The target was a helix-turn-helix DNA binding domain protein, with the sequence: MTTIAARPLNVIANEIKRDWAKPFYGAAPYLDAMAALGDIDERYGCYSAEFIVLGFLANSGSWRGQVARRIKKELTDILG

The starting antibody Fv (chains numbered sequentially and prefixed H: or L:, with target residues unprefixed) was: VH: EVQLVQSGAEVKKPGESLKISCKGSGYIFGNYVIGWVRQMPGKGLEWMGIILVEDSVTRYSPSFQGQVTISADKSITTAYLQWSSLKASDTAMYYCARAEGLTYYEYWGQGTLVTVSS VL: DIVMTQTPLSSPVTLGQPASISCRSSQSLLDLFGYNALSWLQQRPGQPPRLLIYDASTRASGVPDRFSGSGAGTDFTLKISRVEAEDVGVYYCMQQVQTPSTFGGGTKVEIK

Predicted complex (target, then binder):
């Protein structure tokens, strides 16, 4: 089994937007911020990418399905 | 009706382990964040950390990192706070609280008093 | 960490008179939504905390309109227009714009 390097946050965010066309309003600003970020070590203004991803996950409980489960695990692995 | 019901008061000795619980009802447990707050006798409130229940992601205040473990079991809609080895300085009231996302805590548990004395 | 400073530490108030509590943060509390992510909590004697105000000025459900919040950025105020006996307790401000979340030191409101 080959370990796959983490995808950039903006690539992940664009896939989320395709699968979750009408995101919960509390997730939308975090998702938009993720779309402007590359890796977990970056910053979005005064916010860490870590906080942005954490905020997205904390507001993504209503996003369900097989794509959601895969991406939530991917983001959780990135957060460590 | 949203409720958070915590486990009962505990009297322990230093060095003992402890796991206290916070059972949520009246909502979809996995959709929300559970936070833990300490209040030492006669003192203010201290944020200990959170768990994103759906994802099992935890984040701790630096003061509590490595001192406690926050966890949850979605199948019984319960969050936990646990110590592997209690100290007398852990004597306090412990509250759980629920937030939508990383916002405000609208619902609070009744508190669990933990007394640790030799 | 964002430091939250409350004043006064104690506010003895004559029944029926107004009370005012200040909270200052070490950094702006403006969040990604454009709201000031500042909450006010009330803790009556022997009780758990209760949410009074969120987003600096929005009253939580069931909170009487004698409680009002104001402020922006780093300076926030909770006002009680006419203090009643049941308002005795400790009031805390709390920020949630970053982890760790932090509380102010508390302000005790009591009847004199």
């Amino acid at each position: 089994m080959t370990t796959i390097a983490a995808r950039p946050l903006n690539v992940i965010a664009n896939e989320i937007k395709r699968d979750w066309a009408k995101p919960f309003y509390g997730a939308a600003p975090y998702l938009d911020a993720m779309a402007a970020l590359g890796d977990i070590d970056e910053r979005y203004g005064c916010y860490s990418a870590e906080f942005i991803v954490l905020g997205f996950l904390a507001n993504s409980g209503s996003w369900r399905g097989q794509v959601a489960r895969r991406i939530k695990k991917e983001l959780t692995d990135i957060l460590g | 009706e949203v409720q958070l019901v915590q486990s009962g008061a505990e009297v322990k000795k230093p060095g003992e382990s402890l796991k206290i619980s916070c059972k949520g009802s009246g909502y979809i447990f996995g959709n929300y964040v559970i936070g833990w707050v300490r209040q030492m006798p006669g003192k203010g409130l201290e944020w200990m950390g959170i768990i994103l229940v759906e994802d099992s992601v935890t984040r701790y205040s630096p003061s509590f990192q490595g001192q406690v473990t926050i966890s949850a079991d979605k199948s019984i809609t319960t969050a936990y706070l646990q110590w592997s080895s209690l100290k007398a300085s852990d004597t306090a009231m412990y509250y759980c609280a629920r937030a939508e996302g990383l916002t405000y805590y609208e619902y609070w548990g009744q508190g669990t008093l933990v007394t640790v004395s030799s | 960490d964002i430091v939250m400073t409350q004043t006064p530490l104690s506010s003895p108030v004559t029944l029926g008179q107004p009370a005012s509590i200040s909270c200052r943060s070490s950094q702006s509390l403006l969040d990604l939504f454009g709201y000031n992510a500042l909450s006010w909590l009330q803790q009556r004697p022997g009780q758990p905390p209760r949410l009074l105000i969120y987003d600096a000025s929005t009253r939580a459900s069931g909170v009487p309109d004698r409680f009002s919040g104001s402020g922006a950025g780093t300076d926030f105020t909770l006002k009680i227009s006419r203090v009643e006996a049941e308002d005795v307790g400790v009031y805390y401000c709390m920020q949630q714009v970053q982890t760790p979340s932090t509380f102010g030191g508390g302000t005790k409101v009591e009847i004199k």

All structures were computer models, and the effects on binding were predicted from them rather than measured.

The first variant combined L:Y35L with L:S101F and was expected to help binding. Position L:35 in CDR-L1 had no stable contact before or after, while L:Phe101 in CDR-L3 just reached Phe51. Elsewhere, L:Thr99 settled against Phe51 and L:Leu32 gained a backbone hydrogen bond to Tyr47, although H:Asp55 drew back from Leu57. The benefit may therefore have been indirect. Both changes were kept, making this variant the current lead.

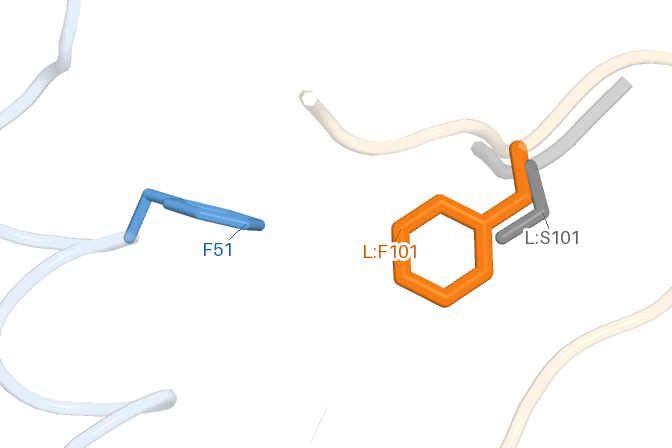
L:S101F is shown with Phe51, with the old side chain gray, the new one orange and the target residue blue. In every panel, a dashed line is a polar contact in that particular model; a bond that most other predictions lack is treated as absent in the text.

Together, H:I50D and L:L30K were expected to hurt severely. In the current lead, H:Ile50 in CDR-H2 grazed Leu54, and the backbone of L:Leu30 in CDR-L1 hydrogen-bonded to Tyr47. The variant could not be placed reliably on the target, so its contacts were unknown. Replacing two hydrophobic side chains with charged ones may have disturbed the loops.

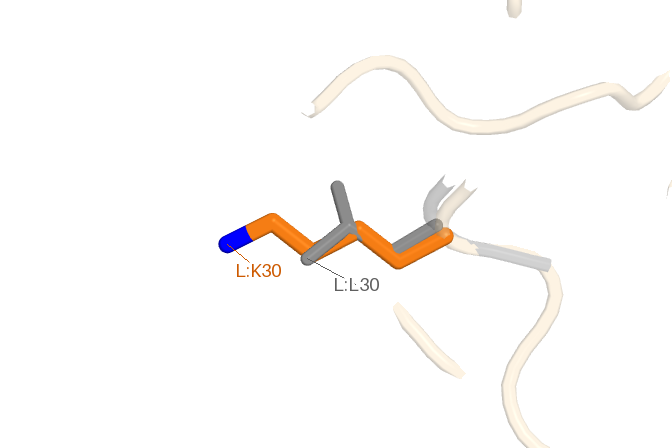
L:L30K is shown with no target residue near enough to draw.

The pairing of H:R59N and L:T99I was expected to hurt. H:Arg59 in CDR-H2 had formed a salt bridge with Glu50 and a hydrogen bond to the Leu79 backbone. The shorter, neutral asparagine kept only the packing against Leu54. Losing those polar links probably outweighed the gains, which included contact between L:Ile99 and Leu54 and a salt bridge from H:Glu54 to Arg64.

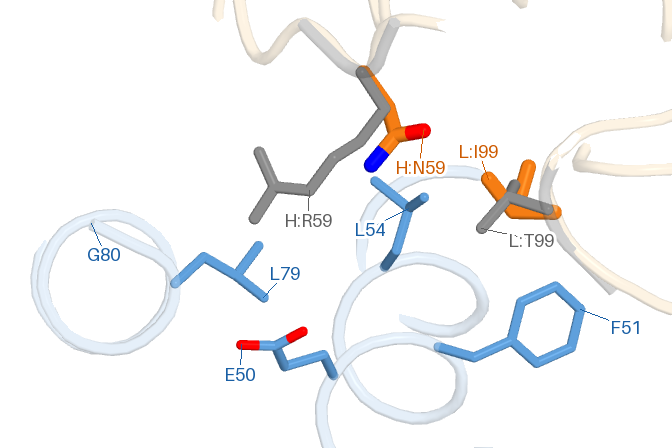
H:R59N and L:T99I are shown with Glu50, Phe51, Leu54 and Leu79.

Two CDR-H2 changes, H:L52I and H:V57P, were expected to hurt binding. Isoleucine retained the contacts with Leu54, Leu57 and Ala58, proline still lay against Thr76, and new contacts appeared elsewhere, so the contacts did not explain the result. A β-branched side chain or a rigid proline could have strained the loop.

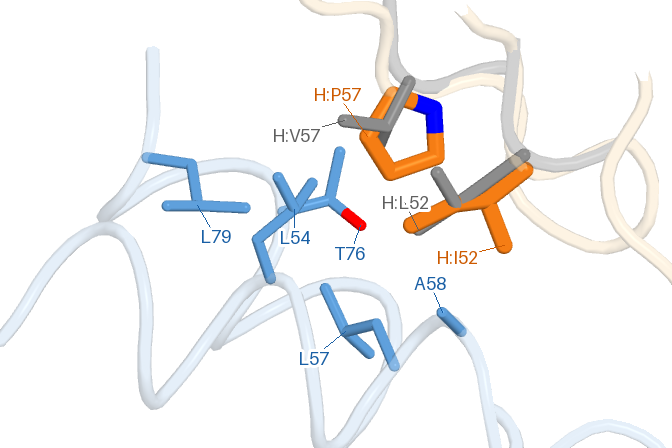
H:L52I and H:V57P are shown with Leu54, Leu57, Ala58 and Thr76.

With H:G30I and L:D31N, binding was expected to stay about the same. Both positions were peripheral. In CDR-H1, H:Ile30 lost the glycine's faint contact with Gly61, while in CDR-L1, L:Asn31 brushed Tyr47 as aspartate had. A new salt bridge between H:Glu54 and Lys72 and packing of H:Val57 against Leu79 brought no net predicted benefit, and the current lead was retained.

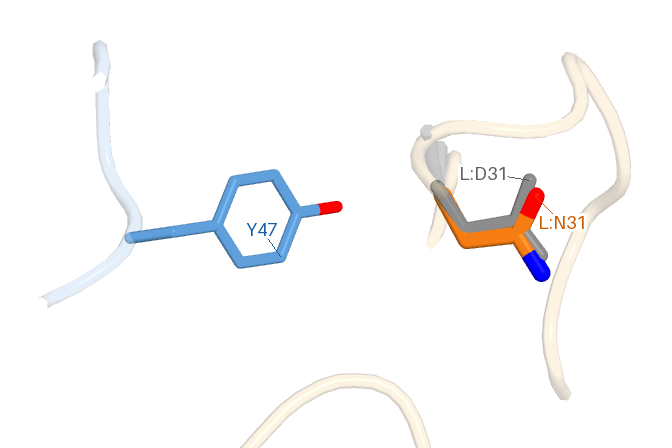
L:D31N is shown beside Tyr47.

A variant carrying H:N31S and L:L32Y was expected to hurt greatly. L:Leu32 in CDR-L1 had nestled among Tyr30, Tyr44 and Tyr47. The tyrosine replacing it reached Pro29 and Ala33 but lost Tyr30 and the backbone hydrogen bond to Tyr47, suggesting that this aromatic cluster suited a smaller side chain. H:Ser31 in CDR-H1 also gave up light contacts around Gly61, so either change could have contributed.

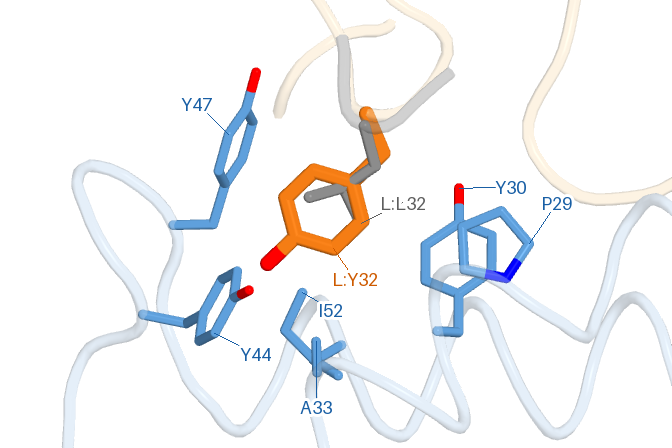
L:L32Y is shown with Pro29, Tyr30, Ala33, Tyr44 and Tyr47.

Introducing H:L52Y with L:T99L was expected to hurt. H:Tyr52 hydrogen-bonded to the Leu57 backbone but no longer lay against Leu54, and both H:Val33 and H:Leu102 lost their packing with Ala58. L:Leu99 maintained the contact with Phe51. The large ring at H:52 was the likelier cause, perhaps because it held neighboring side chains away from the target helix.

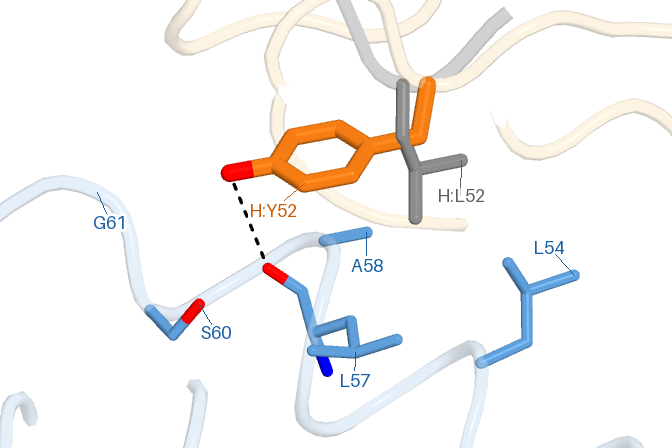
H:L52Y is shown with Leu54, Leu57 and Ala58.

The changes H:L102R and L:F33Y were expected to hurt by a wide margin. H:Leu102 in CDR-H3 had covered a nonpolar patch formed by Phe51, Leu54, Gly55 and Ala58, whereas arginine found no stable contact. L:Tyr33 in CDR-L1 preserved the packing with Gly26, Pro29 and Tyr30 and added a hydrogen bond to the Gly26 backbone. The penalty thus probably came from the arginine, whose charge was poorly matched to that patch.

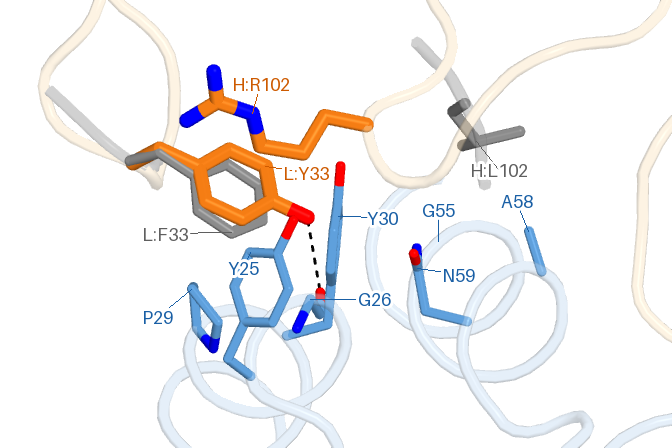
L:F33Y and H:L102R are shown with Gly26, Pro29, Tyr30, Gly55 and Ala58.

On its own, H:D55Q in CDR-H2 was expected to help. Aspartate had only skimmed Leu57, Lys72 and Thr76, but the longer, uncharged glutamine rested against Leu57. Its neighbor H:Glu54 gained packing and a salt bridge with Lys72, while L:Leu32 lost its backbone hydrogen bond to Tyr47. A neutral amide was plausibly easier to accommodate beside a leucine than a carboxylate. The change was carried into the current lead.

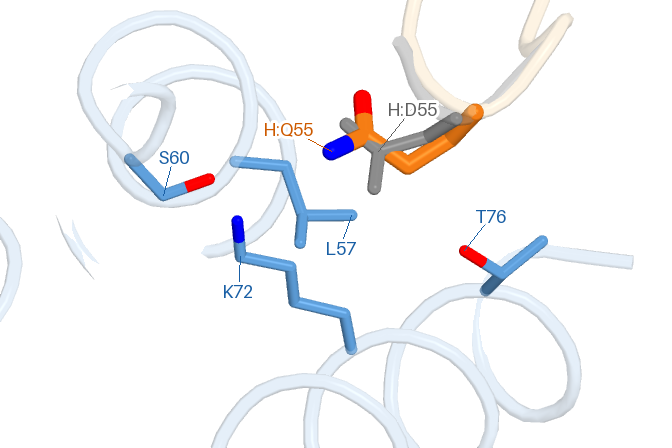
H:D55Q is shown with Leu57, Ser60, Lys72 and Thr76.

Combining H:R59A with L:L30W was expected to hurt. Alanine removed the links to Glu50 and the Leu79 backbone and scarcely reached Leu54. L:Trp30 kept the hydrogen bond to Tyr47, which used the binder's backbone, and its ring added no contact. As with the earlier asparagine, the result pointed to a need for a long, positively charged side chain at H:59.

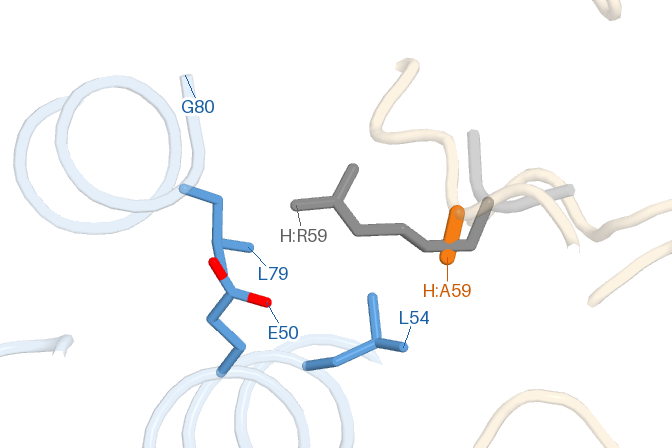
H:R59A is shown with Glu50, Leu54, Leu79 and Gly80.

H:G101K and L:L32W, made together, were expected to hurt severely. H:Gly101 in CDR-H3 had lightly touched Ala58 and Asn59, whereas lysine lay against Phe24, Tyr25 and Asn59 and hydrogen-bonded to Tyr25. L:Trp32 kept the tyrosine cluster and extended to Pro29, Ala33 and Ile52. However, H:Glu100 lost Phe24, H:Leu102 lost Gly55 and L:Phe33 lost Gly26. The larger side chains seemed to win their contacts at the expense of their neighbors' fit.

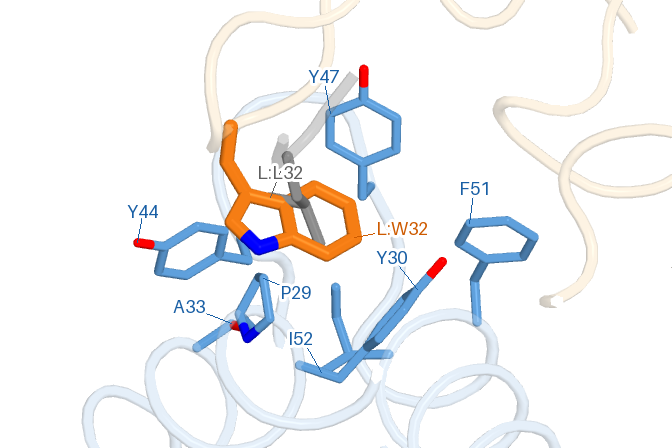
L:L32W is shown with Pro29, Tyr30, Ala33, Tyr44, Tyr47 and Ile52.

The variant with H:Q55D and L:T99W was expected to hurt binding. With aspartate restored, the contact with Leu57 became marginal again and H:Glu54 parted from Lys72, consistent with the earlier single change. L:Trp99 spanned Phe51 and Leu54, but H:Leu52 lost its own contact with Leu54. The effect of the tryptophan could not be separated from that of the reversion.

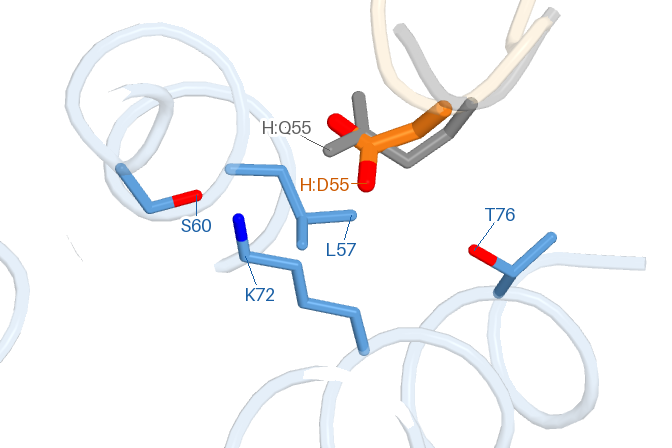
H:Q55D is shown with Leu57, Ser60, Lys72 and Thr76.

In CDR-L3, L:Q96S plus L:T99L was expected to help. Serine came just within reach of Phe51, where glutamine had made no stable contact, and leucine replaced threonine against the same ring. L:Leu32 gained Ile52, although H:Leu52 and H:Leu102 lost Ala58 and H:Glu100 lost Phe24. A more hydrophobic partner for Phe51 and reduced bulk nearby may both have mattered, but neither change was tested alone. Both entered the current lead.

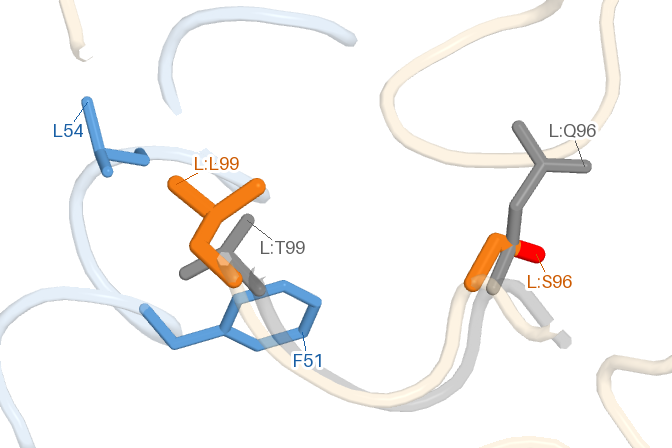
L:T99L and L:Q96S are shown with Phe51 and Leu54.

When H:Q55V was paired with H:G101N, the result was expected to hurt greatly. Valine contacted Leu57 and Lys72, and asparagine hydrogen-bonded to Asn59, so neither looked unfavorable locally. In CDR-H1, however, H:Asn31 came away from Gly61 and H:Val33 from Ala58. One interpretation was that a side chain at H:101 interfered with the close approach or loop shape that glycine allowed.

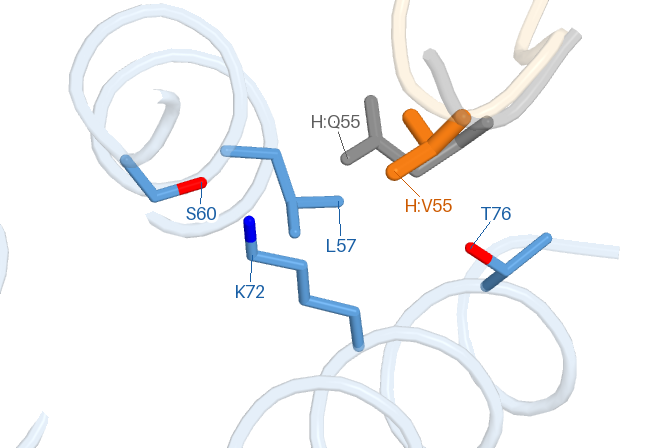
H:Q55V is shown with Leu57, Ser60, Lys72 and Thr76.

The combination of H:R59K and H:G101E was expected to hurt by a large margin. Lysine preserved the Glu50 salt bridge and the hydrogen bond to the Leu79 backbone, making it the less likely cause. H:Glu101 only grazed Tyr25 and Asn59, and the CDR-H1 contacts with Gly61 and Ala58 disappeared again. This supported the inference that H:101 needed to stay small and flexible.

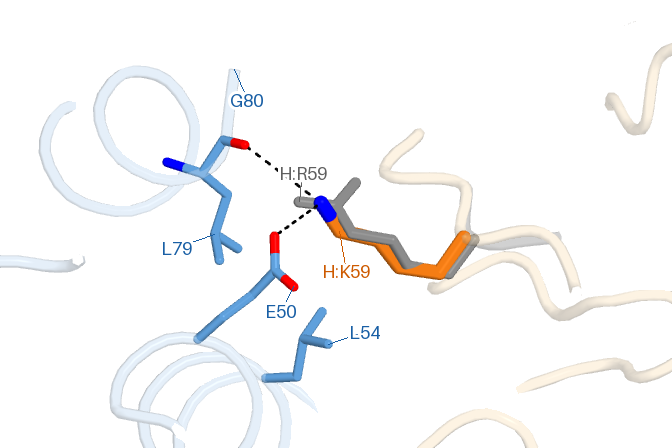
H:R59K is shown with Glu50, Leu54, Leu79 and Gly80.

H:L52D alongside L:L99I was expected to hurt. H:Leu52 had sat against Leu54 and Leu57, whereas aspartate made only glancing contact with Leu57 and Ala58. L:Ile99 remained against Phe51. The loss most likely reflected a short, charged side chain facing a hydrophobic stretch of helix, and neither change was kept.

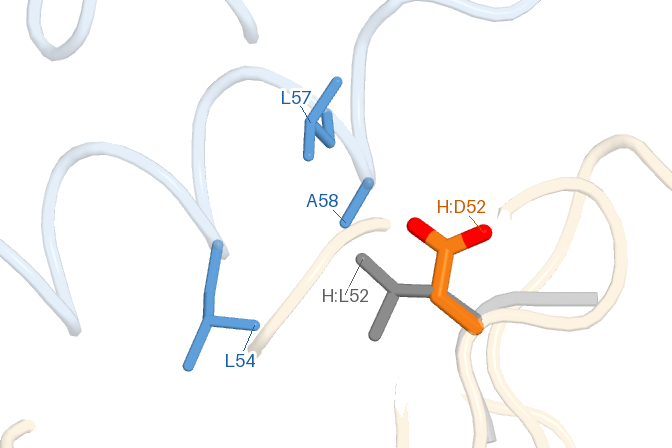
H:L52D is shown with Leu54, Leu57 and Ala58.

The best design overall carried H:D55Q, L:Y35L, L:Q96S, L:T99L and L:S101F. Its interface was modelled with confidence, and the changes together were expected to help greatly relative to the start.

Its sequence was: VH: EVQLVQSGAEVKKPGESLKISCKGSGYIFGNYVIGWVRQMPGKGLEWMGIILVEQSVTRYSPSFQGQVTISADKSITTAYLQWSSLKASDTAMYYCARAEGLTYYEYWGQGTLVTVSS VL: DIVMTQTPLSSPVTLGQPASISCRSSQSLLDLFGLNALSWLQQRPGQPPRLLIYDASTRASGVPDRFSGSGAGTDFTLKISRVEAEDVGVYYCMQSVQLPFTFGGGTKVEIK

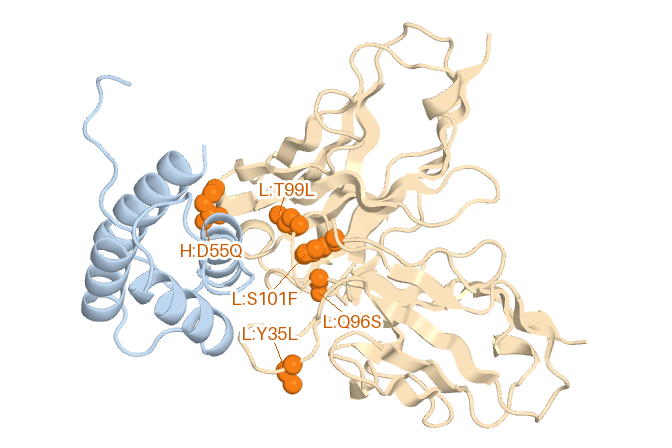
The final complex is shown with the target pale blue, the binder pale orange and the side chains that differ from the start as orange spheres.

Overall, the predictions favored medium-sized hydrophobic side chains against the target helix bearing Phe51, Leu54 and Leu57, with leucine at H:52, H:102 and L:99. On the tyrosine-rich surface, they favored L:Leu32 among Tyr30, Tyr44 and Tyr47, an aromatic ring at L:33 over Gly26 and Pro29, and a backbone hydrogen bond from L:30 to Tyr47. The preferred polar residues were a long, positive side chain at H:59 reaching Glu50 and the Leu79 backbone, and a neutral glutamine at H:55 beside Leu57, with H:Glu54 paired to Lys72.

The predictions disfavored charge at H:52 or H:102, large rings at H:52 or L:32, short neutral residues at H:59, and every replacement tried for H:Gly101. These remained inferences, since each of those changes came with a partner. Added contacts or hydrogen bonds often brought no predicted gain, particularly when a larger side chain appeared to disturb the packing already in place.